# Side-chain substitutions in an antibody against a transposase helix-turn-helix protein

The antibody Fv described here covered a mostly helical surface of its target, a transposase putative helix-turn-helix domain-containing protein from Actinomycetes. That surface was rich in glutamate and glutamine, with aliphatic and aromatic side chains set among them. All structures and binding effects below were computed, and none was measured.

Target sequence: MLTGRRFQVEFTDEQAGYAEQVGAACRAVWNTGLEQRREYRRRGAWMSYGPQAHELAEAKAEQAWLKDVPGHCLQQTLMDLAKACREHGTFAVR

Starting antibody: VH: QVQLVQSGAEVKKPGASVKVSCKASGYTFTLYSHHWVRQAPGQGLEWMGRINLFLDFIKYAPRLQDRVTMTRDTSTSTVYMELSSLRSEDTAVYYCARSFFGSIDYWGQGTTVTVSS VL: DVVMTQSPLSLPVTLGQPASISCKSSQSLVLSDGTNLLNWFQQRPGQSPRRLIYEGSKRDSGVPDRFSGSGSGTDFTLKISRVEAEDVGVYYCMQYIQAPFTFGQGTRLEIK

Here is the predicted structure of the unmutated complex.
């Protein structure tokens, strides 16, 4: 196993479908989280990662379509959003 | 600007039900949670529940979960709260409120519900 | 349920003097990143509540800078540096770390 060669991983149809589900969920979390941060900023406030991640975790426990998505993927999405807003300004993030 | 406009005052008898509406405007309705909070005369605030429109889930206060129902109509940007089996202690002002991920940031004008025999 | 305890429940204050309201929770409200999930609200007579402070210490837009929130974990304080006549009302803390979201009993601020 330590040959240094890359192994190309082929997804089954089920694995490819799941990867698309995870991607779509992360995009939805990004888009919604960004719009909420924009609304907060318009009012002169700053929304941070902690509260966004906390409510998402509550929703994940209640919703089957989110339950199957790895929590760390959704959390990483919100962390990346927070970093982008901090580095570029909330209104510049897309 | 953000507005939460609630339906008018109600007078009910014990055992009846009441349904209060809350129409939202000035923001993207489906990106926020909406709460119902009530305040009995001269008393503090009691959280009744939350509907999260983005993640499409509802949480009720355990004390009320057998009697309260929250619904929404996204085509009219309206949330509803229905309380059944009314008692005199349900006499209160009922507020809808909006939140960013749990932090309530805007309140409706309130709806007075009076339950009397 | 998380129990929120405010003190004092009645707070008569002389105009121009400071005021301080305590809020204690039965459980920690702080997240691992240091964010405290606590609001402070003001309710003027005959009006709906208004958010003053979010995340324990962050002042909402349009709230005068004489209002400040401090504390972390289980102990929180709302301070008014110089009380004005328009500050009359009831002040509530609320935790939003877990459902059911719960309020303190309220602190009635009056001018004496």
């Amino acid at each position: 196993m330590l040959t240094g060669r890359r192994f190309q991983v082929e997804f089954t149809d089920e694995q490819a479908g799941y990867a698309e589900q995870v991607g779509a969920a992360c995009r939805a979390v990004w888009n919604t989280g960004l719009e909420q941060r924009r609304e907060y900023r318009r009012r002169g406030a700053w929304m941070s990662y902690g509260p966004q991640a906390h409510e998402l975790a509550e929703a994940k426990a209640e919703q089957a379509w989110l339950k199957d998505v790895p929590g760390h993927c959704l959390q990483q999405t919100l962390m990346d959003l927070a970093k982008a807003c901090r580095e570029h300004g909330t209104f510049a993030v897309r | 600007q953000v507005q939460l406009v609630q339906s008018g005052a109600e007078v009910k008898k014990p055992g009846a039900s009441v349904k209060v509406s809350c129409k939202a405007s000035g923001y993207t309705f489906t990106l926020y949670s909406h709460h119902w909070v009530r305040q009995a005369p001269g008393q503090g605030l009691e959280w009744m529940g939350r509907i999260n429109l983005f993640l499409d889930f509802i949480k009720y206060a355990p004390r009320l979960q057998d009697r309260v129902t929250m619904t929404r109509d996204t085509s009219t940007s309206t949330v509803y709260m229905e309380l059944s089996s009314l008692r005199s202690e349900d006499t209160a002002v009922y507020y809808c409120a909006r939140s960013f991920f749990g932090s309530i940031d805007y309140w409706g004008q309130g709806t007075t519900v009076t339950v009397s025999s | 349920d998380v129990v929120m305890t405010q003190s004092p429940l009645s707070l008569p204050v002389t105009l121009g003097q400071p005021a301080s309201i305590s809020c204690k929770s039965s459980q920690s409200l702080v997240l691992s990143d240091g964010t405290n999930l606590l609001n402070w609200f003001q309710q003027r007579p005959g009006q709906s509540p208004r958010r003053l402070i979010y995340e324990g210490s962050k002042r909402d837009s349009g709230v005068p800078d004489r209002f400040s929130g401090s504390g972390s974990g289980t102990d929180f304080t709302l301070k008014i540096s110089r009380v004005e006549a328009e500050d009359v009302g009831v002040y509530y803390c609320m935790q939003y770390i877990q459902a059911p979201f719960t309020f303190g009993q309220g602190t009635r601020l009056e001018i004496k």

Residues were numbered sequentially along each chain. Each variant was compared with the baseline, the best design up to that point.

## 1. Heavy-chain L55Y

The heavy-chain substitution L55Y, in CDR-H2, was predicted to be beneficial. Leucine had rested against target Leu56 and Ala59. Tyrosine kept those contacts, reached target Glu55 and Trp65, and made a backbone hydrogen bond with Gln63. The larger ring probably covered this partly hydrophobic patch more fully. This variant became the baseline.

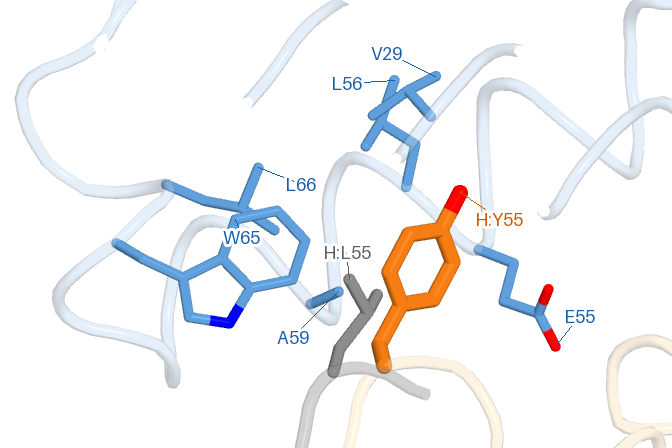
Heavy-chain L55Y, with the old side chain in gray, the new one in orange and target residues, including Leu56, Ala59 and Trp65, in blue. Throughout, dashed lines are the polar contacts of just the one model drawn; only those that persist from model to model count as bonds in the text.

## 2. Heavy-chain T28H and light-chain F101N

Pairing heavy-chain T28H with light-chain F101N was predicted to be neutral. In CDR-H1, threonine had grazed target Glu39, and histidine only brushed Glu35 and Glu39. In CDR-L3, asparagine lost phenylalanine's faint contact with target Glu58. Both positions seemed peripheral, and neither substitution was kept.

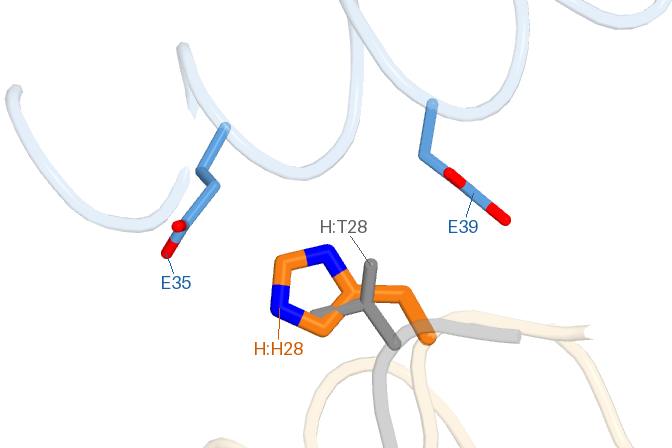
Heavy-chain T28H beside target Glu35 and Glu39.

## 3. Heavy-chain N52G

With heavy-chain N52G, the antibody was far less likely to bind, by the model. This CDR-H2 asparagine had hydrogen-bonded to target Glu55 in the starting design but only grazed it in the baseline. The glycine variant could not be placed reliably on the target and was discarded. So light a contact did not explain the loss; glycine may have loosened the loop.

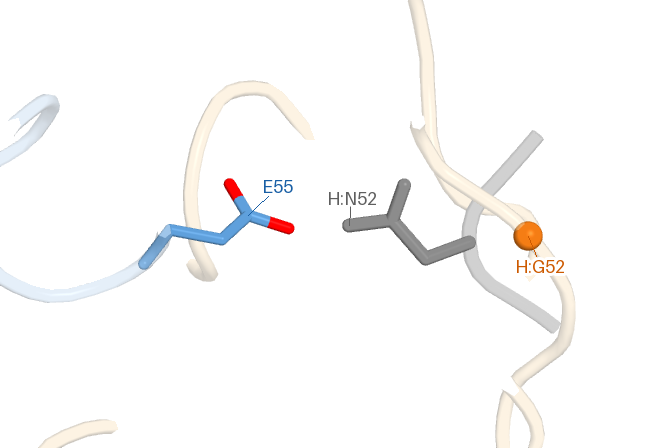
Heavy-chain N52G with target Glu55.

## 4. Heavy-chain F54K

Heavy-chain F54K, also in CDR-H2, was neutral in the prediction. Phenylalanine had lain against target Thr32, Gln36 and Glu55. Lysine still touched Thr32 and Gln36, adding a hydrogen bond to Gln36 and a salt bridge to Glu55. The cost of stripping water from charged groups may have offset these bonds. The baseline stood.

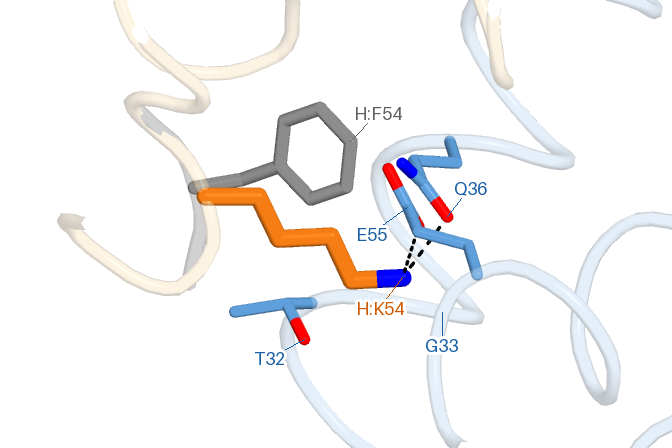
Heavy-chain F54K near target Thr32, Gln36 and Glu55.

## 5. Light-chain F101Y

The light-chain F101Y variant was about as likely to bind as the baseline, by the model. The added hydroxyl turned a glancing CDR-L3 contact with target Glu58 into a hydrogen bond, which perhaps merely replaced one to water. Phenylalanine was retained.

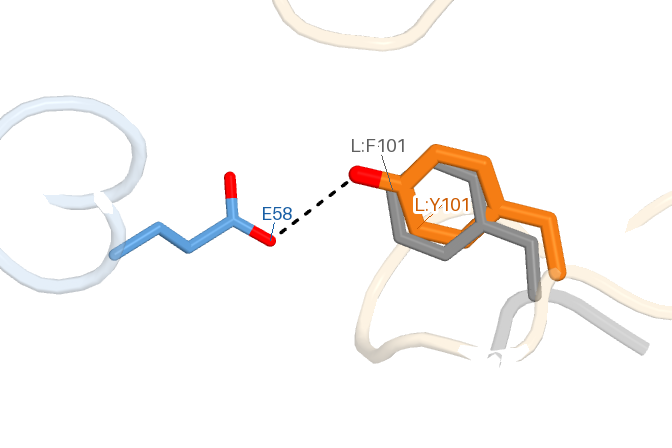
Light-chain F101Y beside target Glu58.

## 6. Heavy-chain F100I

In CDR-H3, heavy-chain F100I was predicted to be neutral. Phenylalanine had spanned target Gln36, Glu39, Tyr40 and Met47, whereas isoleucine met only Tyr40. Elsewhere, light-chain Thr35 reached target Pro51, and light-chain Arg51 approached the similarly charged target Arg43. The ring appeared dispensable, but the variant was not carried forward.

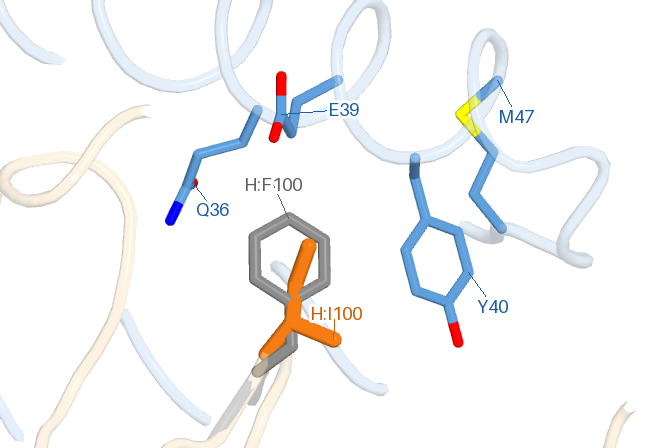
Heavy-chain F100I with target Gln36, Glu39, Tyr40 and Met47.

## 7. Heavy-chain F100L and F101L

Together, heavy-chain F100L and F101L made the antibody more likely to bind, by the model. Heavy-chain Leu100 kept target Gln36, Glu39 and Tyr40 but lost Met47, while its neighbor Leu101 preserved the packing against target Gln36, Met47, Pro51, Gln52 and Glu55. Light-chain Asp33 gained a hydrogen bond to target Ser48, and light-chain Thr35 met target Pro51.

A slimmer CDR-H3 may have let the light chain settle closer, although light-chain Arg51 again neared target Arg43. Neither leucine could be credited alone, and both entered the baseline.

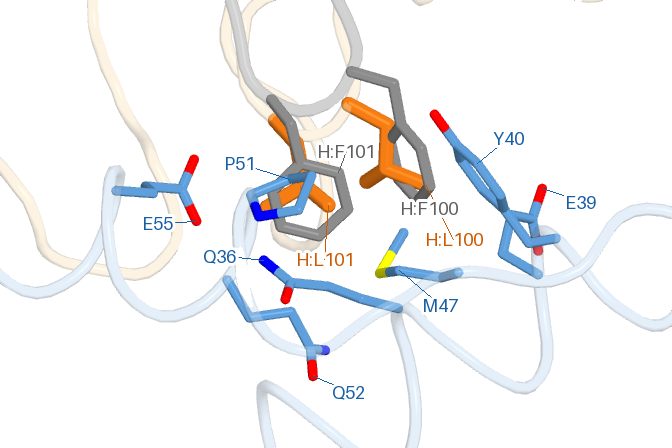
Heavy-chain F100L and F101L among target Gln36, Tyr40, Met47, Pro51 and Gln52.

## 8. Heavy-chain R50Y

The predicted effect of heavy-chain R50Y was neutral. The CDR-H2 arginine had formed a salt bridge with target Glu58, and tyrosine offered a hydrogen bond instead. An uncharged donor apparently served that carboxylate about as well. Arginine stayed.

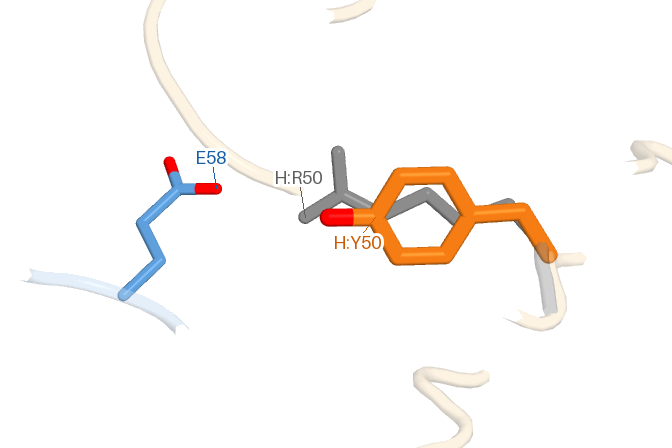
Heavy-chain R50Y beside target Glu58.

## 9. Heavy-chain Y55L

Restoring leucine through heavy-chain Y55L was predicted to be deleterious. Leucine held on to target Glu55 and Ala59 but lost Leu56, Trp65, Leu66 and the backbone hydrogen bond with Gln63. As in variant 1, reach across the hydrophobic patch seemed to matter, and tyrosine remained.

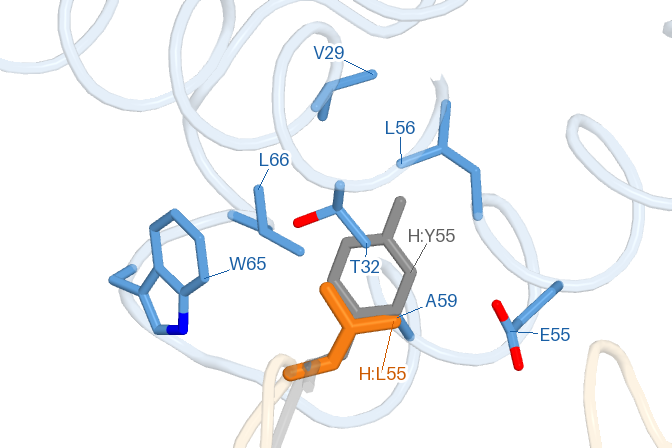
Heavy-chain Y55L with target Leu56, Ala59, Trp65 and Leu66.

## 10. Heavy-chain L100V

Heavy-chain L100V left the antibody about equally likely to bind, by the model. Like leucine, valine touched target Gln36, Glu39 and Tyr40, suggesting that a smaller aliphatic group sufficed. Nearby, heavy-chain Tyr32 traded a hydrogen bond with target Arg43 for one with Glu35, and heavy-chain Asn52 lost its bond to target Glu55. The baseline was unchanged.

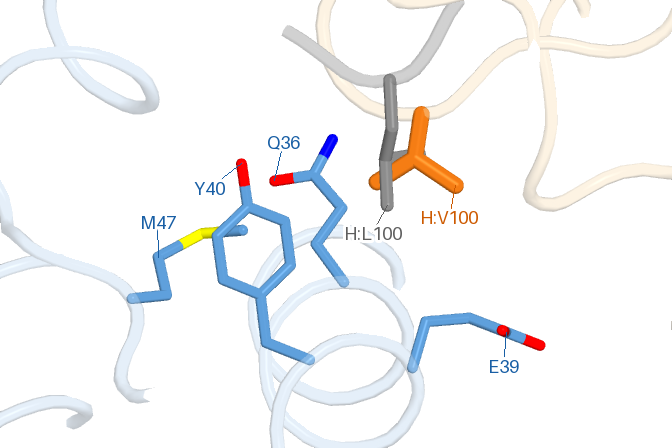
Heavy-chain L100V near target Gln36, Glu39 and Tyr40.

## 11. Heavy-chain Y55I

A deleterious effect was predicted for heavy-chain Y55I. Isoleucine lay against target Ala59 and Gln63 and kept the backbone hydrogen bond, but gave up Glu55, Leu56, Trp65 and Leu66. Because that bond survived, lost packing was the likelier cause. The variant was set aside.

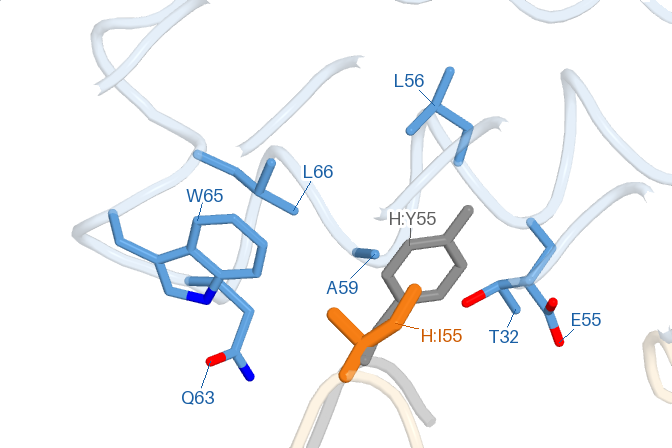
Heavy-chain Y55I with target Leu56, Ala59, Gln63 and Trp65.

## 12. Light-chain E55V

Light-chain E55V, in CDR-L2, was predicted to be neutral. Glutamate had only skimmed target Tyr40 and Pro51, and valine made no persistent contact, although heavy-chain Leu100 gained a backbone hydrogen bond with target Tyr40. The charge apparently mattered little at this margin, and the substitution was not adopted.

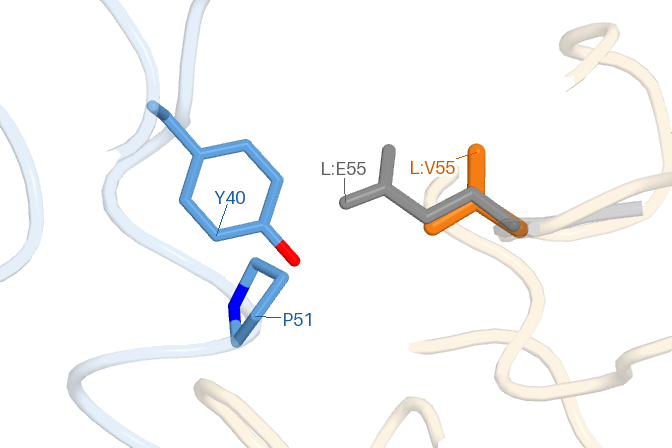
Light-chain E55V near target Tyr40 and Pro51.

## 13. Light-chain L37I

By the model, light-chain L37I made binding neither more nor less likely. The CDR-L1 leucine had leaned on target His54, a contact that isoleucine did not maintain. Heavy-chain Leu101 also parted from target Gln36. Neither contact seemed essential, and the baseline kept leucine.

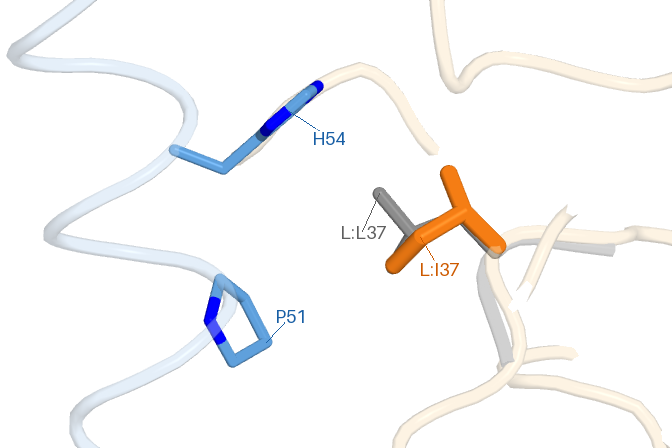
Light-chain L37I beside target Pro51 and His54.

## 14. Heavy-chain L100Y and light-chain I97L

The combination of heavy-chain L100Y and light-chain I97L was predicted to be deleterious. Tyrosine kept target Tyr40 but lost Gln36 and Glu39. In CDR-L3, leucine preserved a backbone hydrogen bond with target His54 and added packing there. Meanwhile, light-chain Asp33 lost its bond to target Ser48, and light-chain Tyr54 left target Tyr40.

The bulky, hydroxyl-bearing ring may have displaced its neighbors, but the effects of the substitutions could not be separated. Both were dropped.

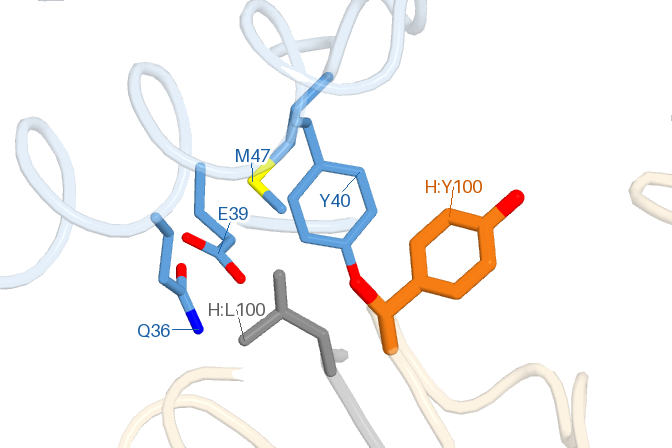
Heavy-chain L100Y with target Gln36, Glu39, Tyr40 and Met47.

## 15. Heavy-chain F54P

The heavy-chain F54P variant was more likely to bind, by the model. Phenylalanine had packed against target Thr32, whereas proline merely brushed Thr32 and Gln36, so its own contacts did not explain the gain. The adjacent heavy-chain Tyr55, however, now reached target Thr32. Proline may have made room for that ring or stiffened CDR-H2 in a suitable shape, as the long, flexible lysine presumably had not. It joined the baseline.

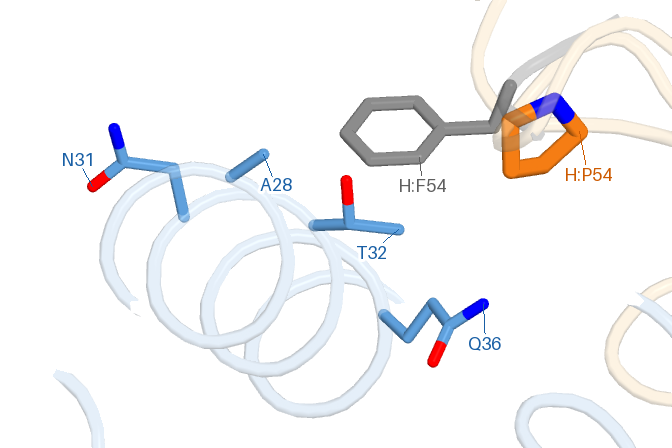
Heavy-chain F54P near target Ala28, Asn31, Thr32 and Gln36.

## 16. Heavy-chain D56N

Removing a CDR-H2 charge with heavy-chain D56N was predicted to be neutral. Aspartate and asparagine each made a backbone hydrogen bond with target Gln63, an interaction that apparently did not need the charge. Aspartate was retained.

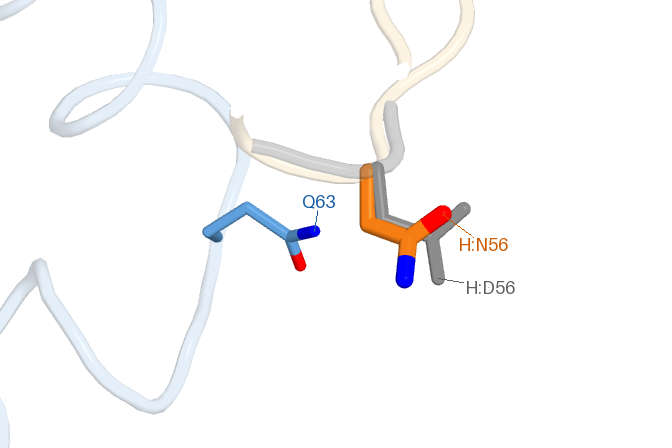
Heavy-chain D56N beside target Gln63.

## 17. Heavy-chain Y55R

Heavy-chain Y55R made the antibody less likely to bind, by the model. Arginine kept target Thr32, Glu55 and Ala59 and the backbone hydrogen bond with Gln63, and it added a salt bridge to Glu55. It lost target Leu56 and Trp65, however, and the ion pair seemingly could not replace that hydrophobic packing. Tyrosine stayed.

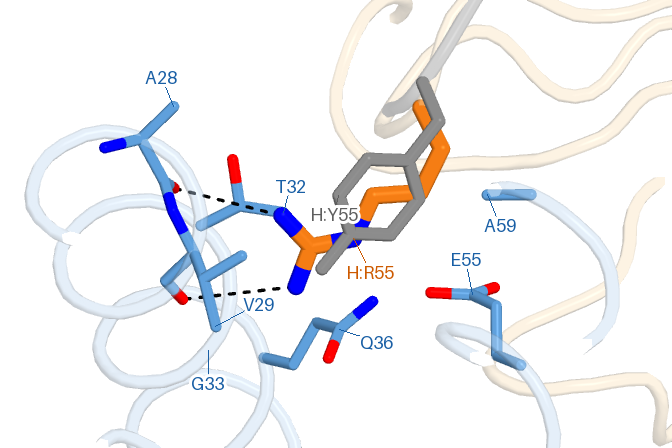
Heavy-chain Y55R with target Thr32, Glu55 and Ala59.

## The resulting design

The best design was variant 15, which carried heavy-chain F54P, L55Y, F100L and F101L. By the model, it was far more likely to bind than the starting antibody, and its interface was predicted with confidence.

Final antibody: VH: QVQLVQSGAEVKKPGASVKVSCKASGYTFTLYSHHWVRQAPGQGLEWMGRINLPYDFIKYAPRLQDRVTMTRDTSTSTVYMELSSLRSEDTAVYYCARSLLGSIDYWGQGTTVTVSS VL: DVVMTQSPLSLPVTLGQPASISCKSSQSLVLSDGTNLLNWFQQRPGQSPRRLIYEGSKRDSGVPDRFSGSGSGTDFTLKISRVEAEDVGVYYCMQYIQAPFTFGQGTRLEIK

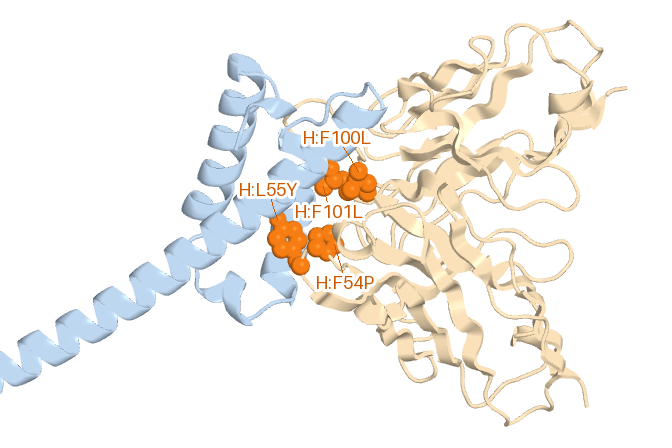
The whole final complex, with the target in pale blue, the antibody in pale orange and the side chains that differ from the start as orange spheres.

## What the target asked of a binder

The predictions most clearly favored tyrosine at heavy-chain position 55, stretching from target Thr32 to Leu56, Ala59 and Trp65. They also favored proline at heavy-chain position 54 and asparagine over glycine at 52, perhaps for loop shape. At heavy-chain positions 100 and 101, paired leucines were preferred to phenylalanines against target Tyr40, Met47 and Pro51, with valine tolerated at 100.

Around this core, heavy-chain Arg50, Lys59 and Asp105 formed salt bridges with target Glu58, Glu62 and Arg43, respectively, while CDR-L1 covered target Ser48, Gly50, Pro51 and His54. Adding polar bonds to the target's glutamates brought no predicted gain.

The choices to avoid, by the model, were glycine at heavy-chain position 52; leucine, isoleucine or arginine at heavy-chain position 55; and heavy-chain Tyr100 combined with light-chain Leu97.